Q: What is the target, and where is the site?

A: It is the flagellar protein FlgN from Symbiobacterium, possibly just one domain. The site spans a short loop and neighboring helices.

Q: The target sequence is: MSATKLLQEMIELTRAQIDHVIAGDVPAILEGAAEQERLLRELEKAPIDAEPAEIRRLHDELRAERNRLNDLLAMESARVDFMLRLLLGNNETKNPGYPSGKGRGGTLLNRRA

The starting antibody Fv is: VH: QVQLLESGAELARPGASVKLSCKASGYDLAFYNMQWVRQRPGQGLEWIGAIYPLFGIIRYSQKFKGKATLTADTSSSTASMQLSSLASEDSAVYYCARVRGSMDYWGQGTSVTVSS VL: DIQMTQSPSSLSASLGGKVTITCKANQDISNDLAWYQHKPGKGPRLLIYYASNLESGISSRFSGSGSGRDYSFSISNLEPEDAATYYCLQDYSSPYTFGGGTKLEIK

The predicted pose of the binder on its target:
Amino acid sequence: MSATKLLQEMIELTRAQIDHVIAGDVPAILEGAAEQERLLRELEKAPIDAEPAEIRRLHDELRAERNRLNDLLAMESARVDFMLRLLLGNNETKNPGYPSGKGRGGTLLNRRA
Amino acid sequence: QVQLLESGAELARPGASVKLSCKASGYDLAFYNMQWVRQRPGQGLEWIGAIYPLFGIIRYSQKFKGKATLTADTSSSTASMQLSSLASEDSAVYYCARVRGSMDYWGQGTSVTVSS
Amino acid sequence: DIQMTQSPSSLSASLGGKVTITCKANQDISNDLAWYQHKPGKGPRLLIYYASNLESGISSRFSGSGSGRDYSFSISNLEPEDAATYYCLQDYSSPYTFGGGTKLEIK
Repeated sequence: MSATKLLQEMIELTRAQIDHVIAGDVPAILEGAAEQERLLRELEKAPIDAEPAEIRRLHDELRAERNRLNDLLAMESARVDFMLRLLLGNNETKNPGYPSGKGRGGTLLNRRA
Repeated sequence: QVQLLESGAELARPGASVKLSCKASGYDLAFYNMQWVRQRPGQGLEWIGAIYPLFGIIRYSQKFKGKATLTADTSSSTASMQLSSLASEDSAVYYCARVRGSMDYWGQGTSVTVSS
Repeated sequence: DIQMTQSPSSLSASLGGKVTITCKANQDISNDLAWYQHKPGKGPRLLIYYASNLESGISSRFSGSGSGRDYSFSISNLEPEDAATYYCLQDYSSPYTFGGGTKLEIK
């Protein structure tokens, strides 16, 4: 699959992931994360099939959508962390990087760039 | 025509650092993943890591985390690898390679010798 | 990490003969496997990509096959210049990993 098609699919998947997070659809979130990893592995090897300007535009669009998703996940992670402190006894527990990394929102998302 | 020209041989003492360079010509360094591979004397090929400048993706083999640092300067078409805290086991020939599907073009290799 | 077991570690063969080298992965790598030739003093040379595809400019005496975890590489009608060390590489998932190599000598 070419770089432009991979980037377009990643953009669409990221938009769908935002919707899944808003809806709290955990199975869809997990499935989408696995598909993001697959697409990224392919992108790392994909041939460049368009002019530099088009590739940069698609990458900028993807970066914008991933920033939106990361911001949403950070908000949800903070809410979950607060709830866990309330439920599990909060005087000795710290969550310095969640299980872990971005991470933070999910660890896998923090490791994907 | 695609070409990867690696920097010259290095002789270093234990504990020092070296920076190896790989200059790309015939294509835009920013748009292709660059891999780094080494071969120790009498040993096979070892994958070190990769840098994809456009997407900001950097990968390391676990063995080389903390040892190798990958960078790329797209304005000079140069990928670089810094090796820190050199030890005798870091003596090897180091290669850069471009990825297009697979590692299709390789540099000629840079010899690093770490001697006491 | 994906481990690649390459066999044999060395072999010797006669001109005009045929040799086969195998690589086994410890998980399914979906044909993301390449074969390289490496001669002293030079960078490695890509021969086969995606398990069975011959790289442009490479002789059809080289071939690759396999799927899943099990892959093979063959050289037919051996020539003197085929003396080299051969490596498989999985490029399915980082960290990419090489097989241990096979040193081929031509008698």

How should I read the results?

A: Structures and binding outcomes alike are computed, not measured. Numbering runs sequentially along each chain, with no antibody scheme. Each round mutates the best design so far, the reference, and is compared with it.

Q: Heavy Arg59 forms a salt bridge with target Glu44. What does Arg59Asn do?

A: Predicted binding is far weaker, and no reliable pose emerges. Short, neutral asparagine probably cannot replace that charge pair.

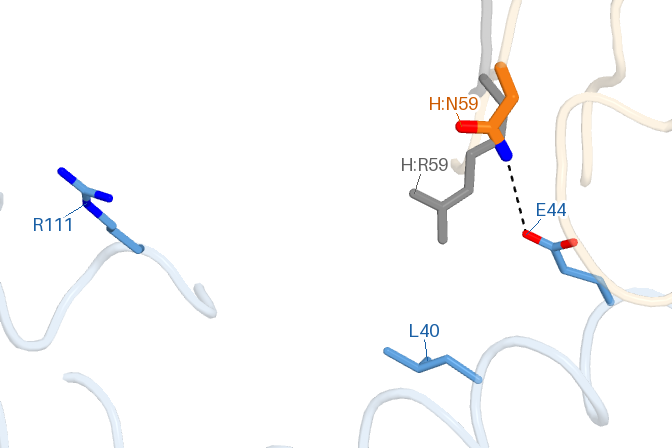
Heavy Arg59Asn near target Leu40 and Glu44, with the old side chain gray, the new one orange and target residues blue. Only one of the repeated predictions is pictured each time, with dashes for its possible hydrogen bonds; the text goes by what most predictions agree on, which may be fewer bonds.

Q: Heavy Leu54 touches target Arg56, and heavy Phe55 lies against target Leu7, Leu43 and His59. What about heavy Leu54Tyr, Phe55Val and Arg59Lys together?

A: They are predicted to destabilize the complex greatly, leaving its arrangement uncertain. Altered hydrophobic packing may contribute, but no single mutation can be blamed.

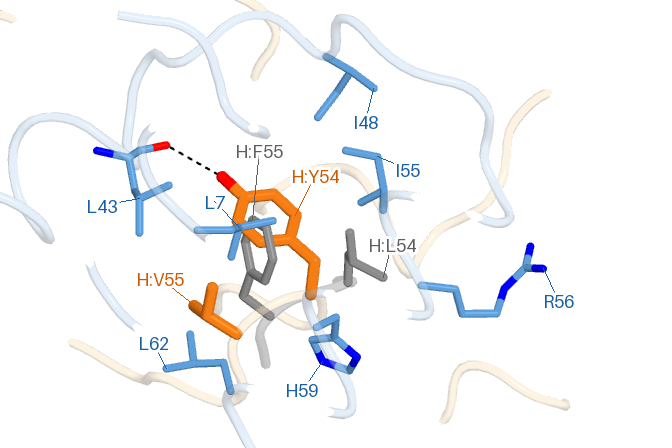
Heavy Phe55Val and Leu54Tyr near target Leu43, Arg56 and His59.

Q: And heavy Phe55Leu alone, at that same patch?

A: It is predicted to be helpful and becomes the reference. Leucine touches target Leu43 and Ile48, and its backbone hydrogen-bonds to target His59. Heavy Phe31, Tyr32 and Tyr52 gain contacts with the target loop, so the smaller residue may let the antibody settle differently.

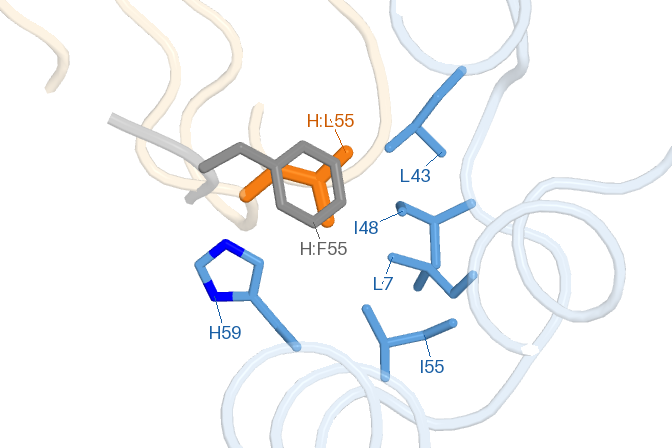
Heavy Phe55Leu beside target Leu43, Ile48 and His59.

Q: Heavy Phe31 touches target Ile48 and Pro52, while heavy Tyr52 hydrogen-bonds to the backbone of target Ala46 and Ile48. How do Phe31Thr and Tyr52Gly fare?

A: The pair is expected to give a much weaker binder, with no dependable pose. Losing tyrosine's hold on the loop is a plausible cause, though it is not isolated.

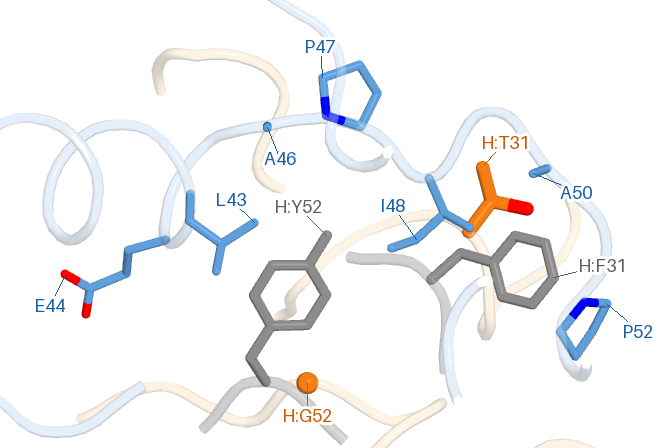
Heavy Phe31Thr and Tyr52Gly near target Ala46, Ile48 and Pro52.

Q: Heavy Val99 rests against target Lys45. What happens with Val99Tyr?

A: The antibody is far less likely to bind, by the model, which cannot place it with confidence. The large ring probably crowds the lysine.

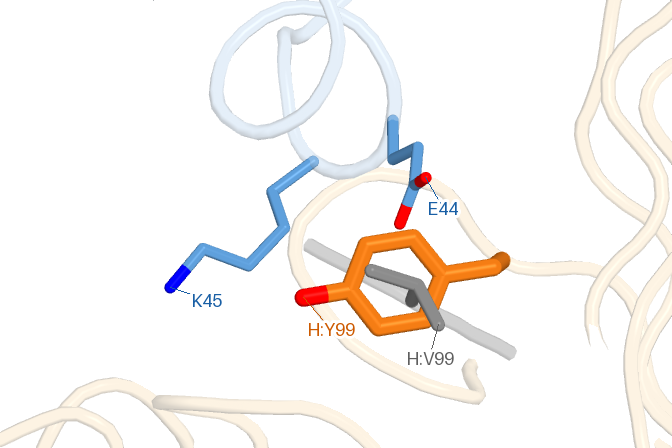
Heavy Val99Tyr beside target Glu44 and Lys45.

Q: Target Lys45 has a backbone hydrogen bond with heavy Gly101 and a salt bridge with light Asp32. What if heavy Gly101Lys and light Asp32Gln accompany heavy Tyr52Phe at the loop?

A: That is predicted to be very harmful, and the contacts become uncertain. Added positive charge and lost negative charge near the target lysine could matter, as could the missing tyrosine hydroxyl.

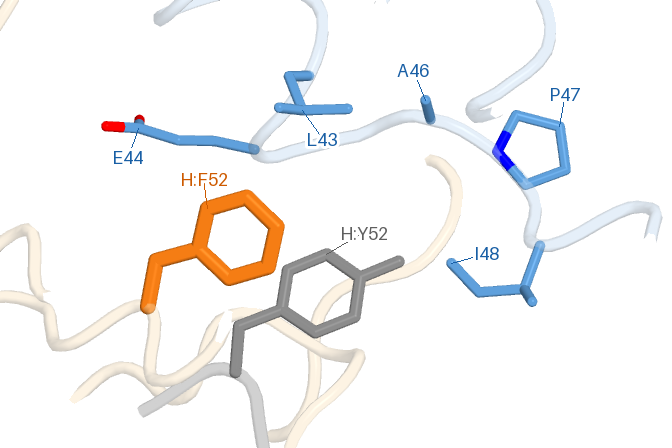
Heavy Tyr52Phe near target Glu44, Ala46 and Ile48.

Q: Heavy Tyr32 leans on target Pro47. What comes of Tyr32Lys?

A: Predicted binding is much weaker, without a clear pose. Aromatic rings often stack well on proline, and flexible, charged lysine is probably a poor substitute.

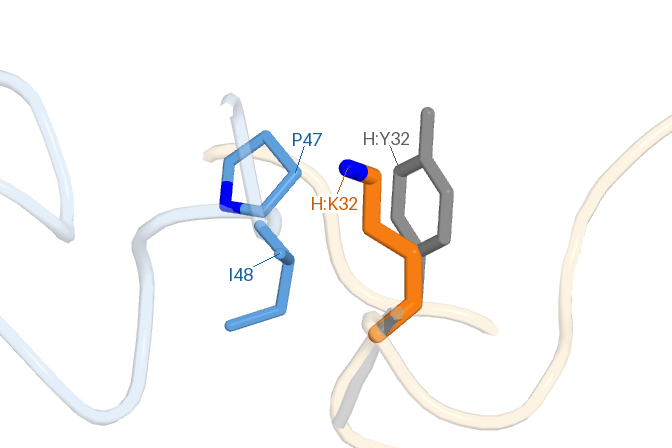
Heavy Tyr32Lys beside target Pro47 and Ile48.

Q: Light Tyr92 lies against target Arg41, hydrogen-bonding through both backbone and side chain. How about light Tyr92Trp with heavy Tyr32Phe?

A: This is expected to be a far weaker binder. Phenylalanine still touches target Pro47, and tryptophan keeps the packing and backbone bond with target Arg41. The side-chain hydrogen bond disappears, which may matter, although either mutation could be responsible.

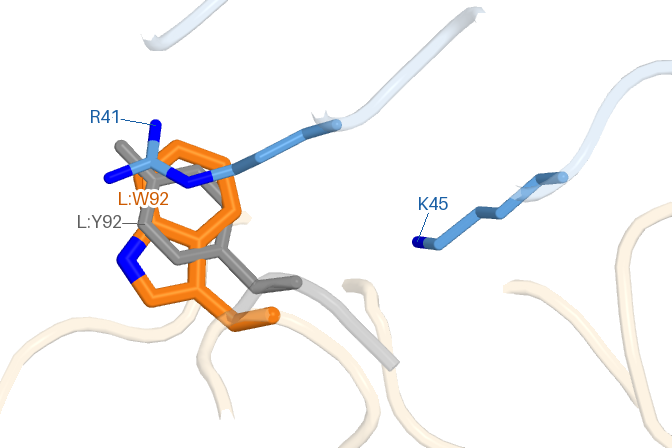
Light Tyr92Trp near target Arg41 and Lys45.

Q: Besides touching target Ile48 and Pro52, heavy Phe31 bonds backbone to backbone with that isoleucine. What does Phe31Gly do?

A: Predicted binding is stronger, and the mutation is carried forward. The packing goes but the hydrogen bond stays, suggesting that the backbone is what counts here. The contacts alone do not explain the gain.

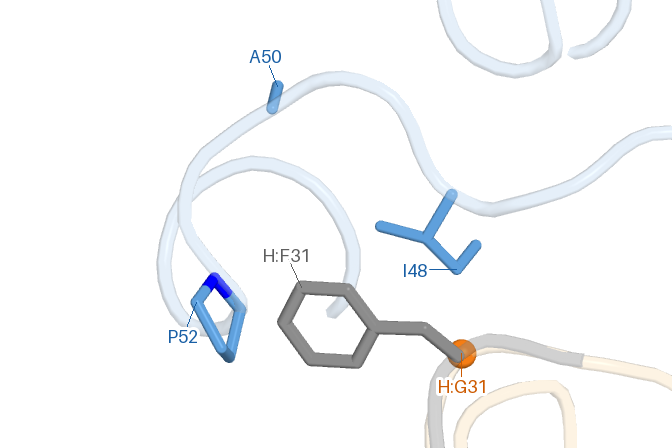
Heavy Phe31Gly near target Ile48, Ala50 and Pro52.

Q: Heavy Asn33 hydrogen-bonds to the backbone of target Glu44. Suppose Asn33Thr joins heavy Arg59Lys and Gly101Ala, at the contacts with target Glu44 and Lys45?

A: Together they are predicted to destabilize the complex severely. All three keep their polar contacts, and light Tyr96 gains a hydrogen bond to target Glu44. However, heavy Leu54 loses target Arg56 and heavy Leu55 loses target Ile48, so the cost may lie in shifted packing.

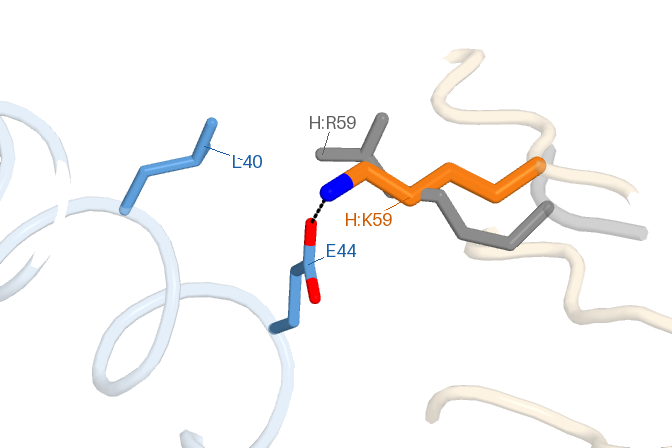
Heavy Arg59Lys beside target Leu40 and Glu44.

Q: What about heavy Gly101Leu alone, where the backbone meets target Lys45?

A: It is predicted to be harmful. The backbone bond survives and heavy Tyr52 gains packing against target Ala46, so the contacts offer no clear cause.

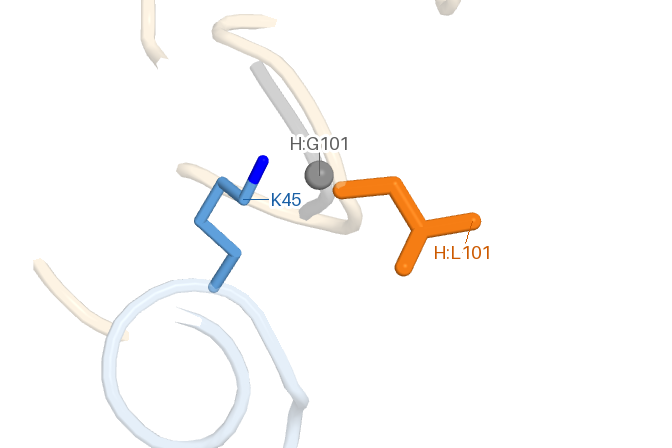
Heavy Gly101Leu beside target Lys45.

Q: And heavy Gly101Lys alone, at that same contact?

A: By the model, it too is less likely to bind, with the same contact pattern as leucine. Since a hydrophobic and a charged replacement both fall short, glycine's small size or backbone freedom may be important.

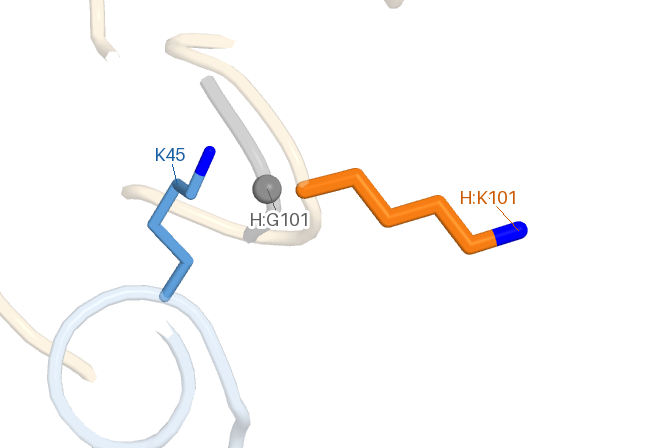
Heavy Gly101Lys beside target Lys45.

Q: Heavy Leu54 now touches target Ile48, Pro52, Ile55 and Arg56, and heavy Arg100 touches target Pro47. What do Leu54Ile and Arg100Asp do?

A: They are predicted to stabilize the complex, and both enter the reference. Each keeps its partners, while heavy Tyr52 and Leu55 trade packing against target Ile48 for target Ala46 and His59, respectively. Isoleucine may fit better, or aspartate may suit nearby target Lys45, but the effects cannot be separated.

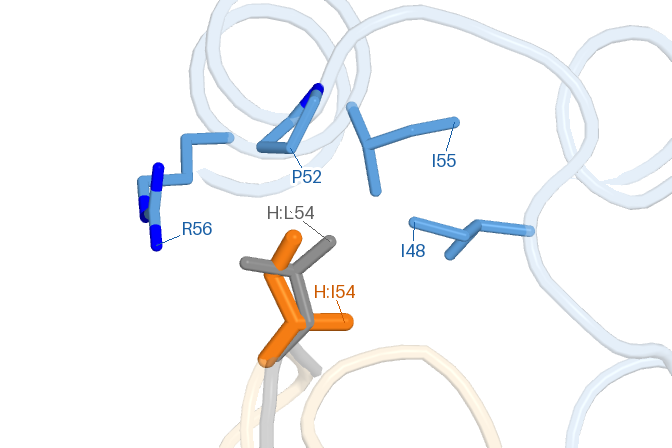
Heavy Leu54Ile among target Ile48, Pro52, Ile55 and Arg56.

Q: How does heavy Asn33Tyr fare, given asparagine's bond to the backbone of target Glu44?

A: The prediction is much weaker binding, with no trustworthy pose. Tyrosine is probably too bulky for this close approach.

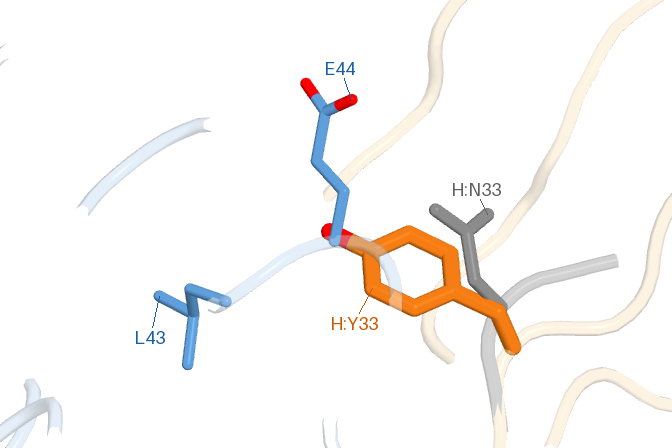
Heavy Asn33Tyr near target Leu43 and Glu44.

Q: Heavy Leu55 touches target Leu43 and His59, light Asp32 pairs with target Lys45, and light Pro95 has no consistent target contact. What about heavy Leu55Phe with light Asp32Glu and Pro95Leu?

A: This is expected to be a stronger binder and becomes the reference. Phenylalanine reaches target Leu7, Leu43, Ile48, Ile55 and His59, glutamate keeps the salt bridge, and light Leu95 makes no lasting contact. Light Ser94 gains a hydrogen bond to target Glu44. Broader packing may help, but leucine was favored over phenylalanine earlier, so either the surroundings change that preference or the light mutations supply the gain.

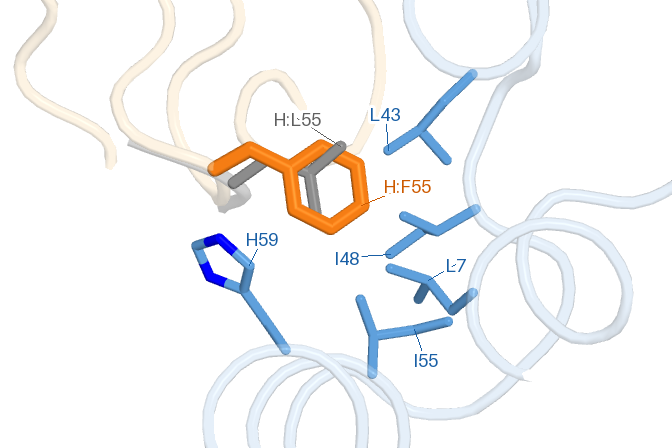
Heavy Leu55Phe among target Leu7, Leu43, Ile48, Ile55 and His59.

Q: What does light Ser94Thr do at that bond to target Glu44?

A: It is predicted to be harmless but no real improvement, so the reference stays. Threonine swaps the hydrogen bond for packing against target Arg41 and Glu44, perhaps an even trade.

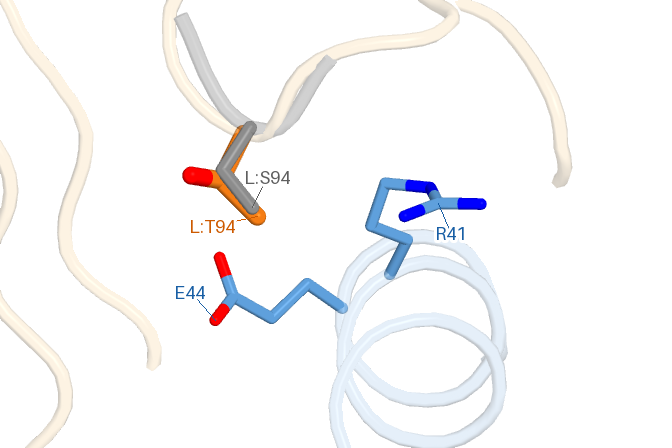
Light Ser94Thr beside target Arg41 and Glu44.

Q: Which design is best overall?

A: The one carrying heavy Phe31Gly, Leu54Ile and Arg100Asp with light Asp32Glu and Pro95Leu, and with heavy Phe55 restored. Its predicted binding is far stronger than at the start, and its interface is modelled with confidence.

Its sequence is: VH: QVQLLESGAELARPGASVKLSCKASGYDLAGYNMQWVRQRPGQGLEWIGAIYPIFGIIRYSQKFKGKATLTADTSSSTASMQLSSLASEDSAVYYCARVDGSMDYWGQGTSVTVSS VL: DIQMTQSPSSLSASLGGKVTITCKANQDISNELAWYQHKPGKGPRLLIYYASNLESGISSRFSGSGSGRDYSFSISNLEPEDAATYYCLQDYSSLYTFGGGTKLEIK

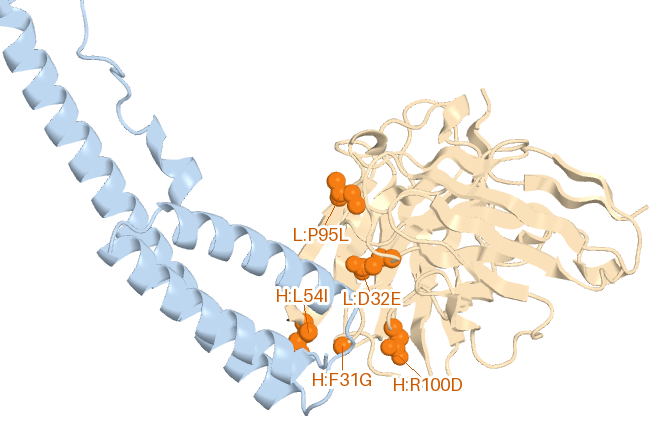
The whole final complex, with the target pale blue, the binder pale orange and side chains that differ from the start as orange spheres.

Q: What does this target want from a binder?

A: The predictions favor complementary charges: arginine at heavy 59 for target Glu44, and acidic residues at light 32 and 91 for target Lys45. They favor tyrosines at heavy 32 against target Pro47, heavy 52 along the target loop's backbone, and light 92 against target Arg41. Heavy 54 and 55 suit hydrophobic residues covering the patch around target Leu43, Ile48 and Ile55.

Glycine is favored at heavy 31 and 101, where the backbone makes the contact, and light 94 accepts serine or threonine. The predictions argue against bulky rings replacing heavy Asn33 or Val99, long side chains at heavy 101, lysine at heavy 32, and giving up the salt bridge to target Glu44.